# Side-chain substitutions in a nanobody against a MerR regulator

The target was a MerR-family DNA-binding transcriptional regulator from Bacillales, possibly a single domain of it.

Target sequence: MESIYSIAEISQKTNLSYDTIRYYGKLGLLPPTKLNDHGRREYGTIHLERLTFISHLKRTGMPLKEIETYMSLATTKQYVNCYRVLCAHKLNIEMQLKEIQASLDVVNYKIDHFYQLMEQLNLGGE

Starting nanobody, numbered sequentially along the chain: QVQLQESGGGLVQPGGSLRLSCAASGLSISNDDMSWYRQAPGKERELVATTFAFNGIIQYADSVKGRFTISRDNAKNTVSLQMNSLKPEDTAVYYCNLDVVRRGDETDYWGQGTQVTVSS

Here is the predicted structure of the unmutated complex.
Amino acid sequence: MESIYSIAEISQKTNLSYDTIRYYGKLGLLPPTKLNDHGRREYGTIHLERLTFISHLKRTGMPLKEIETYMSLATTKQYVNCYRVLCAHKLNIEMQLKEIQASLDVVNYKIDHFYQLMEQLNLGGE
Amino acid sequence: QVQLQESGGGLVQPGGSLRLSCAASGLSISNDDMSWYRQAPGKERELVATTFAFNGIIQYADSVKGRFTISRDNAKNTVSLQMNSLKPEDTAVYYCNLDVVRRGDETDYWGQGTQVTVSS
Repeated sequence: MESIYSIAEISQKTNLSYDTIRYYGKLGLLPPTKLNDHGRREYGTIHLERLTFISHLKRTGMPLKEIETYMSLATTKQYVNCYRVLCAHKLNIEMQLKEIQASLDVVNYKIDHFYQLMEQLNLGGE
Repeated sequence: QVQLQESGGGLVQPGGSLRLSCAASGLSISNDDMSWYRQAPGKERELVATTFAFNGIIQYADSVKGRFTISRDNAKNTVSLQMNSLKPEDTAVYYCNLDVVRRGDETDYWGQGTQVTVSS
């Protein structure tokens, strides 16, 4: 059983604008879509999964051109090259995770010292 | 209600030029994505060029980059495709497309097409 979505529904589920979804479609990043009997475009589960995947790649720093290349490799069944792209991006995500953790440590330190500043006067202590 | 009408097709020799035009009525094109598609005999319809209204981006198929130029004239409610350095492989029926979203639903409008034939 396959779910069917309007552009509004898939936009809400993916948190992507209509313009972005249509742009990705014109770039060839999505499977073909069909119009229903009322002339309205229907999106399916495969489109939702594809848009979600693209969103994660973009959010983690993969340029749109590289995403286009990945999709082309997948379409032509060049799976070894797809795997290498994913492995390289995984390393980038791991670096970002380390950077985010370091930022969290800085914020935690500021929070811990903020309490002391709230208790003390700058000039005389308290 | 919405109608798209292509014009400017014809017969041209290799290396020649043509300018296609698409006139829209029943809807302003100023906020919509406009595209040219083409379909050669026995082949699927393929995207040639798009002018995106929202972000101003223009996209071309790799096979036409550097030879074709899409432009829009919102005052005349038209989109045009300047085709230079034409090749026999460009022979096709060219279709104008308008991609519209209303009330959370997306639809397409298509013209009837204009024939472009490139041959000696």

All structures and binding effects here were predicted by computer, and none was measured.

## Candidate 1

Three CDR3 substitutions came together: valine 101 to leucine, glycine 104 to tyrosine and aspartate 108 to asparagine. Val101 had rested against target Ile7, Tyr18 and Arg22, Gly104 had shared a backbone hydrogen bond with target Ala8, and Asp108 had formed a salt bridge with target Arg41.

With these changes, predicted affinity fell sharply, and the starting design remained the parent. No reliable binding arrangement emerged. The added bulk may have crowded the loop.

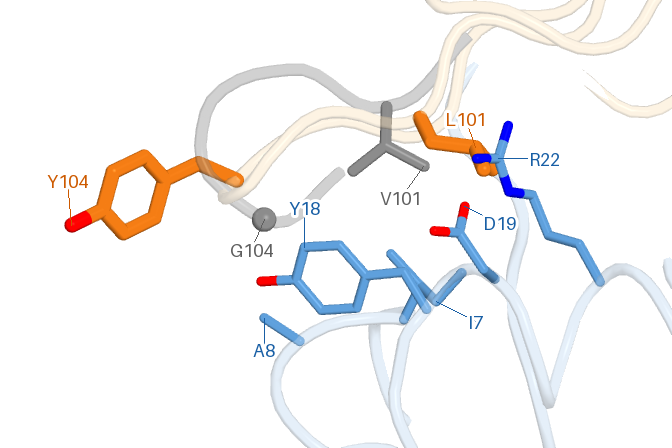
Valine 101 to leucine and glycine 104 to tyrosine, overlaid on the parent's pose near target Ile7, Ala8, Tyr18 and Arg22, with old side chains gray, new ones orange and target residues blue. Here and below, any dashes link polar atoms that lie close in one sampled model; a bond that most other predictions lack is treated as absent in the text.

## Candidate 2

This candidate changed asparagine 55 to lysine in CDR2 and aspartate 108 to isoleucine. Asn55 had no lasting target contact, while Asp108 paired with target Arg41.

Relative to the parent, it was predicted to bind better, and both substitutions were carried forward. Ile108 lay against target Leu35 and Arg41 and made a backbone hydrogen bond with target Gly39, while binder Asp99 picked up a salt bridge to Arg41. Hydrophobic packing plausibly helped, although Lys55, still without steady contact, was not tested separately.

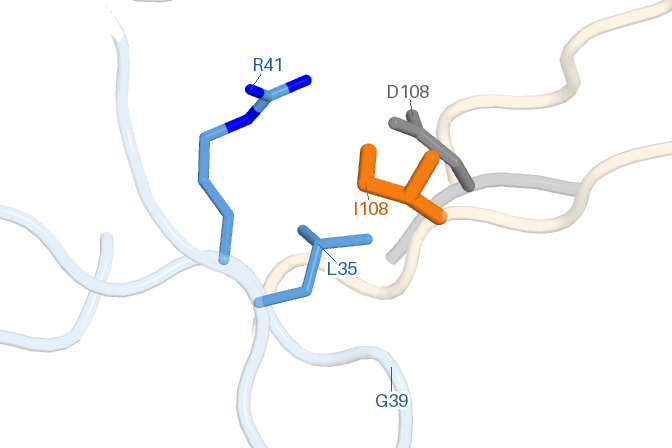
Aspartate 108 to isoleucine, beside target Leu35, Gly39 and Arg41.

## Candidate 3

The substitutions were threonine 50 to alanine, phenylalanine 54 to leucine and threonine 107 to glutamate. Thr50 had grazed target Lys26, Phe54 had leaned on target Asp19, and Thr107 had brushed target His38, Gly39 and Arg40.

Swapping these in left predicted binding about the same, so the parent stayed. Ala50 remained marginal, Leu54 touched target Asp19 and Tyr23, and Glu107 formed a salt bridge with target Arg40. Extra contacts did not add up to a gain.

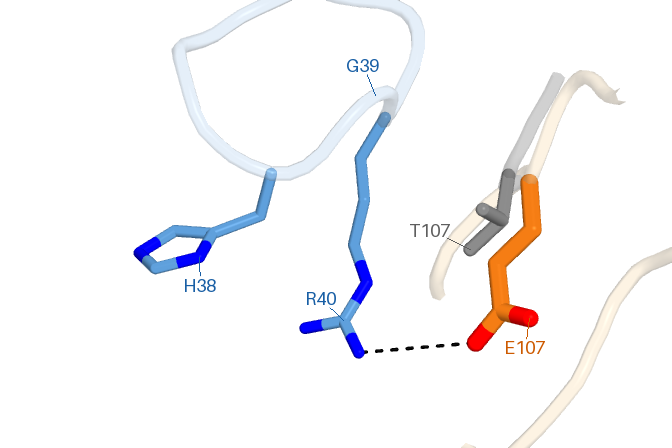
Threonine 107 to glutamate, beside target His38, Gly39 and Arg40.

## Candidate 4

The only substitution was aspartate 105 to glutamine. Asp105 had packed against target Arg40 and formed a salt bridge with it.

Binding was evaluated for this change, which helped in the prediction and gave a new parent. Gln105 kept the packing but lost the salt bridge, so the contacts alone did not explain the gain. Perhaps the neutral amide was less costly to withdraw from water.

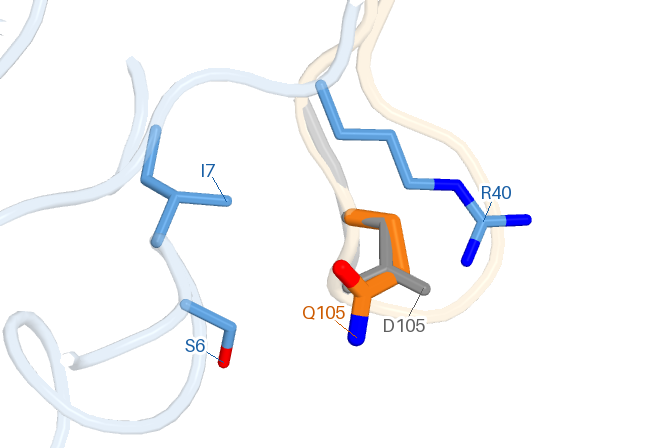
Aspartate 105 to glutamine, beside target Ser6, Ile7 and Arg40.

## Candidate 5

Next came phenylalanine 54 to proline and aspartate 99 to asparagine. Phe54 had contacted target Asp19, and Asp99 had formed salt bridges with target Arg22, Lys26 and Arg41.

Under these substitutions, computed affinity dropped steeply, and neither was kept. Both new residues only skimmed their former partners, and new hydrogen bonds from binder Ser35 and Asn97 to target Lys26 did not compensate. Removing a negative charge from this basic cluster was a likely cause, though proline may also have distorted CDR2.

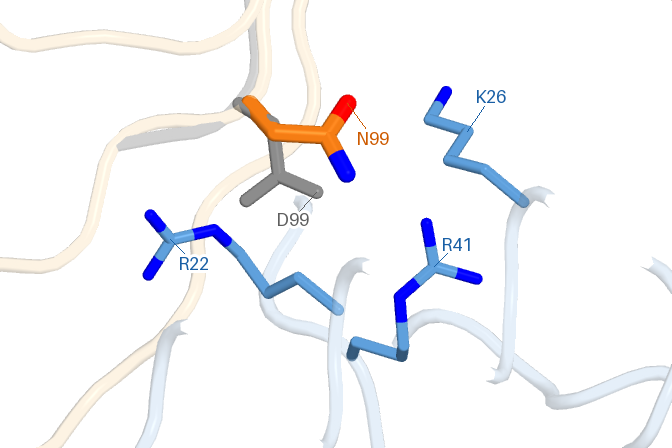
Aspartate 99 to asparagine, among target Arg22, Lys26 and Arg41.

## Candidate 6

This candidate combined glutamine 105 to aspartate with isoleucine 108 to leucine. Gln105 had lain against target Arg40, and Ile108 had contacted target Leu35, Gly39 and Arg41.

Compared with the parent, it was expected to bind far worse and was dropped. Asp105 regained its salt bridge and Leu108 kept isoleucine's contacts, leaving the loss unexplained by contacts. Undoing candidate 4 probably contributed, and leucine's different branching may have too.

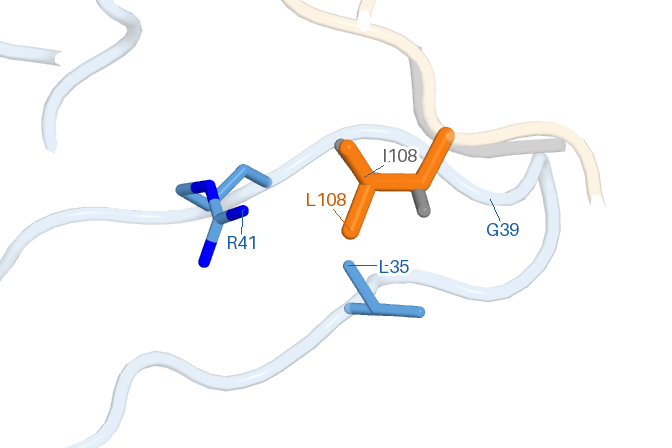
Isoleucine 108 to leucine, beside target Leu35, Gly39 and Arg41.

## Candidate 7

The changes were phenylalanine 54 to lysine, glycine 104 to valine and glutamate 106 to tyrosine. Phe54 had touched target Asp19, and Gly104 had bonded to target Ala8. Glu106 had nestled against target Ile7 and Arg22, hydrogen-bonded to target Tyr43, and held target Arg41 through both backbone and salt bridge.

Swapping these in made a much weaker predicted binder, and the parent stood. The complex could not be modelled with confidence. Tyrosine could not supply glutamate's charge, and valine may have restricted the loop's backbone.

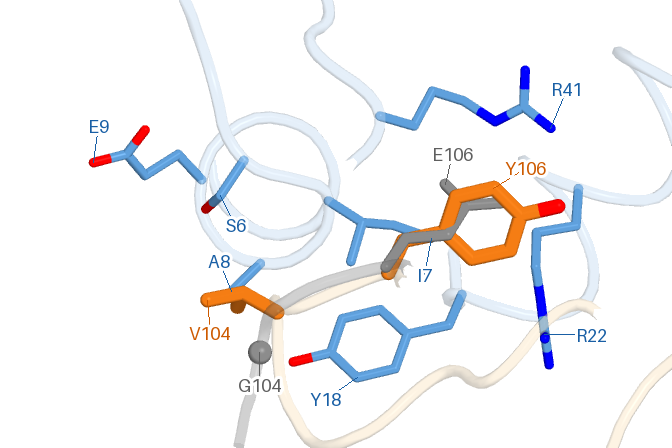
Glutamate 106 to tyrosine and glycine 104 to valine, overlaid on the parent's pose near target Ile7, Ala8, Arg22 and Arg41.

## Candidate 8

A single substitution took isoleucine 108 to tyrosine. Ile108 had packed against target Leu35 and Arg41, with its backbone bonded to target Gly39.

When binding was evaluated, tyrosine hurt the prediction and was not retained. Tyr108 touched only target Arg41, and binder Asp99 lost its salt bridge to that arginine. The ring was probably too large to sit where isoleucine had.

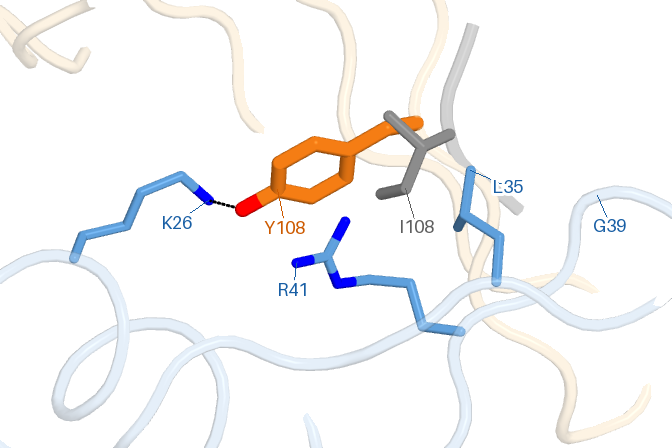
Isoleucine 108 to tyrosine, beside target Leu35, Gly39 and Arg41.

## Candidate 9

This set comprised aspartate 33 to asparagine in CDR1, threonine 50 to serine and glycine 104 to aspartate. Asp33 had formed a salt bridge with target Arg22, Thr50 had grazed target Lys26, and Gly104 had bonded to target Ala8.

With these substitutions, predicted affinity decreased, leaving the parent in place. Asn33 scarcely reached Arg22, and Ser50 stayed peripheral. Asp104 hydrogen-bonded to target Tyr18 but lost the backbone bond, while binder Gln59 and Asp99 lost their bonds to target Lys26. These losses probably outweighed the new contacts.

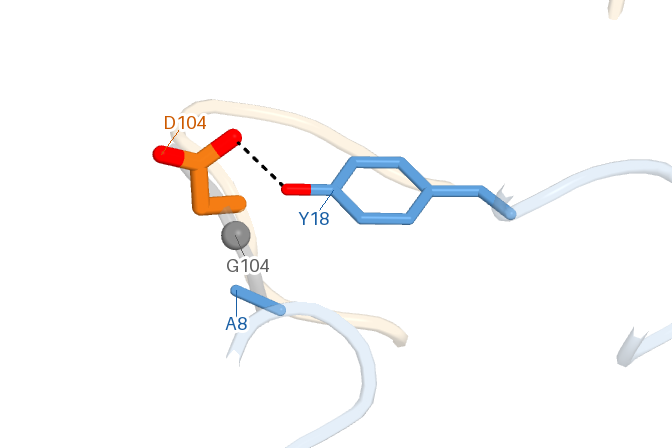
Glycine 104 to aspartate, beside target Ala8 and Tyr18.

## Candidate 10

Here glutamate 106 to lysine accompanied isoleucine 108 to leucine. Both original residues had contacted target Arg41, Glu106 through a salt bridge and Ile108 through packing.

Relative to the parent, predicted binding was far worse, and the pair was discarded. No dependable pose was found. Lysine would have put positive charge beside target Arg22 and Arg41, making repulsion a plausible cause.

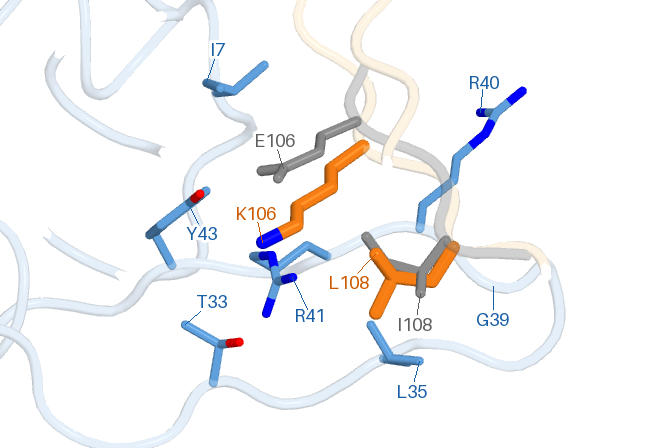
Glutamate 106 to lysine and isoleucine 108 to leucine, overlaid on the parent's pose near target Leu35, Arg41 and Tyr43.

## Candidate 11

The substitutions were aspartate 33 to proline, phenylalanine 52 to leucine and glutamate 106 to arginine. Asp33 had paired with target Arg22, Phe52 had covered target Tyr23 and Lys26, and Glu106 had paired with target Arg41.

Introducing them left a far weaker binder in the prediction, so none was kept. The nanobody had no convincing placement. Losing two acids and adding an arginine probably suited this basic surface poorly.

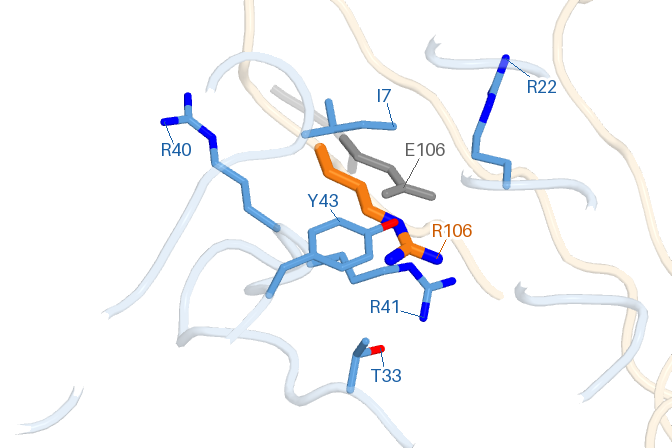
Glutamate 106 to arginine, overlaid on the parent's pose near target Arg22, Arg41 and Tyr43.

## Candidate 12

This candidate changed glutamine 59 to tyrosine and glycine 104 to leucine. Gln59 had hydrogen-bonded to the backbone of target Lys26 and touched target Leu27, while Gly104 had bonded to target Ala8.

On evaluation, the pair hurt computed binding, and the parent was retained. Tyr59 and Leu104 packed against Leu27 and Ala8 respectively, but both hydrogen bonds disappeared, as did binder Ile57's contact with target Tyr23. Bulk apparently could not replace well-placed polar bonds.

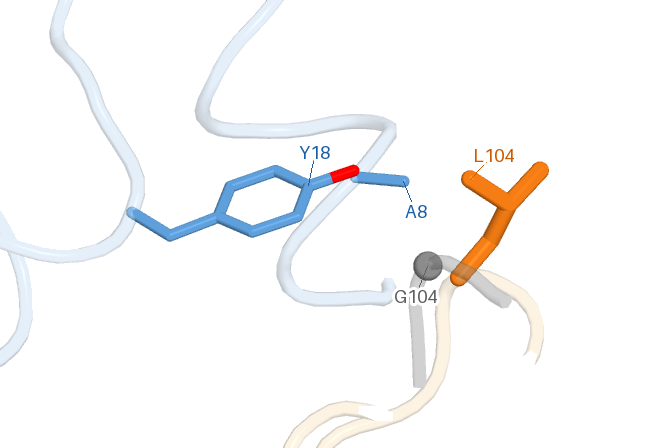
Glycine 104 to leucine, beside target Ala8 and Tyr18.

## Candidate 13

The changes were phenylalanine 52 to tryptophan, glutamate 106 to proline and isoleucine 108 to valine. Phe52 had rested on target Tyr23 and Lys26, while Glu106 and Ile108 had made backbone bonds with target Arg41 and Gly39, respectively.

With these in place, expected affinity fell heavily, and the parent stayed. The pose was too uncertain to interpret. Proline lacks both glutamate's charge and a backbone NH, so it may have disrupted the pairing with this target strand.

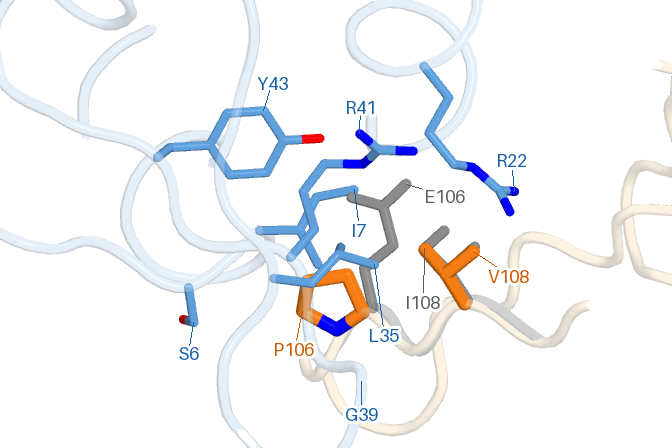
Glutamate 106 to proline and isoleucine 108 to valine, overlaid on the parent's pose near target Leu35, Gly39, Arg41 and Tyr43.

## Candidate 14

This set was alanine 53 to valine, isoleucine 57 to leucine and arginine 102 to serine. Only Ile57 had made steady contact, against target Tyr23.

Compared with the parent, it was predicted to bind better, and all three substitutions were carried forward. Leu57 reached target Lys26 as well as Tyr23, while Val53 and Ser102 made no lasting contact. Binder Asp32 gained a salt bridge with target Arg22, despite nearing like-charged target Asp19, and binder Asp33 replaced Asp99 as Lys26's charged partner. Broader packing or reduced positive charge could have helped, but neither was isolated.

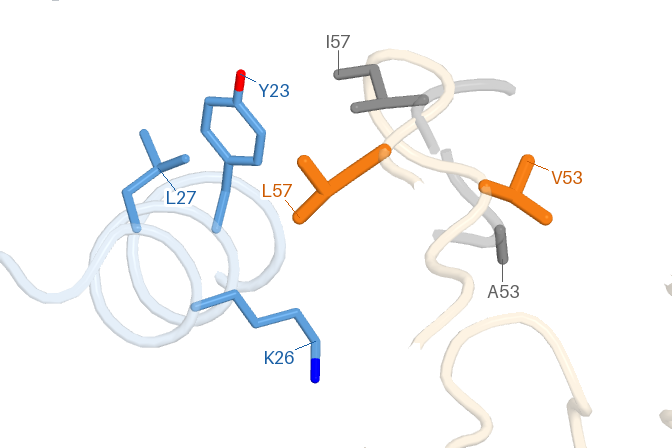
Isoleucine 57 to leucine and alanine 53 to valine, with target Tyr23, Lys26 and Leu27.

## Candidate 15

The substitutions were lysine 55 to glycine, arginine 103 to aspartate and glutamine 105 to aspartate. In this parent, Lys55 lay against target Tyr23, Arg103 had no steady partner, and Gln105 touched target Arg40.

Swapping these in gave a much weaker predicted binder, and they were rejected. Gly55 lost its contact, Asp103 made none, and Asp105 restored the salt bridge with Arg40. Binder Asp32 and Asp33 both lost their salt bridges to target Arg22, which may have contributed. Adding negative charge was evidently not enough by itself.

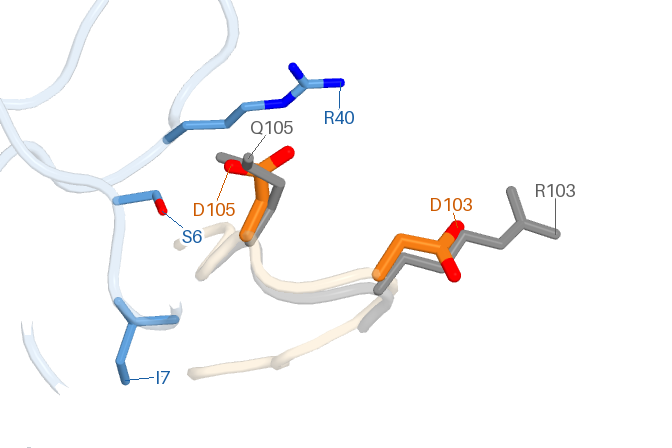
Glutamine 105 to aspartate and arginine 103 to aspartate, with target Ser6, Ile7 and Arg40.

## The resulting design

Candidate 14 was the best overall, with a confidently modelled interface and far better predicted binding than the start. It carried Val53, Lys55, Leu57, Ser102, Gln105 and Ile108.

Final sequence: QVQLQESGGGLVQPGGSLRLSCAASGLSISNDDMSWYRQAPGKERELVATTFVFKGLIQYADSVKGRFTISRDNAKNTVSLQMNSLKPEDTAVYYCNLDVVSRGQETIYWGQGTQVTVSS

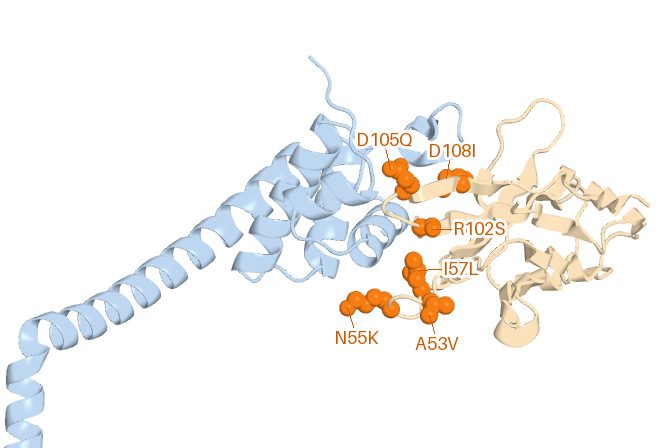
The whole final complex, with the target pale blue, the binder pale orange and side chains that differ from the start as orange spheres.

## What the predictions favored

The predictions favored acidic binder residues facing target Arg22, Lys26 and Arg41, particularly Asp33, Asp99 and Glu106. They also favored binder Gly104, whose backbone bonded to target Ala8. Every candidate replacing one of these fared worse, though always alongside other substitutions.

Packing came from binder Phe52, Phe54 and Leu57 around target Tyr23, Val101 against target Ile7 and Tyr18, and Ile108 against target Leu35. Binder Gln59 added a hydrogen bond to the backbone of target Lys26. Single substitutions gave the clearest preferences: glutamine over aspartate at 105, and isoleucine over tyrosine at 108.

The predictions argued against bulk at binder position 104, positive charge or proline at 106, and neutralizing 33 or 99. Salt bridges to target Arg40 brought no evident benefit, so the placement of an acid appeared to matter more than the binder's overall charge.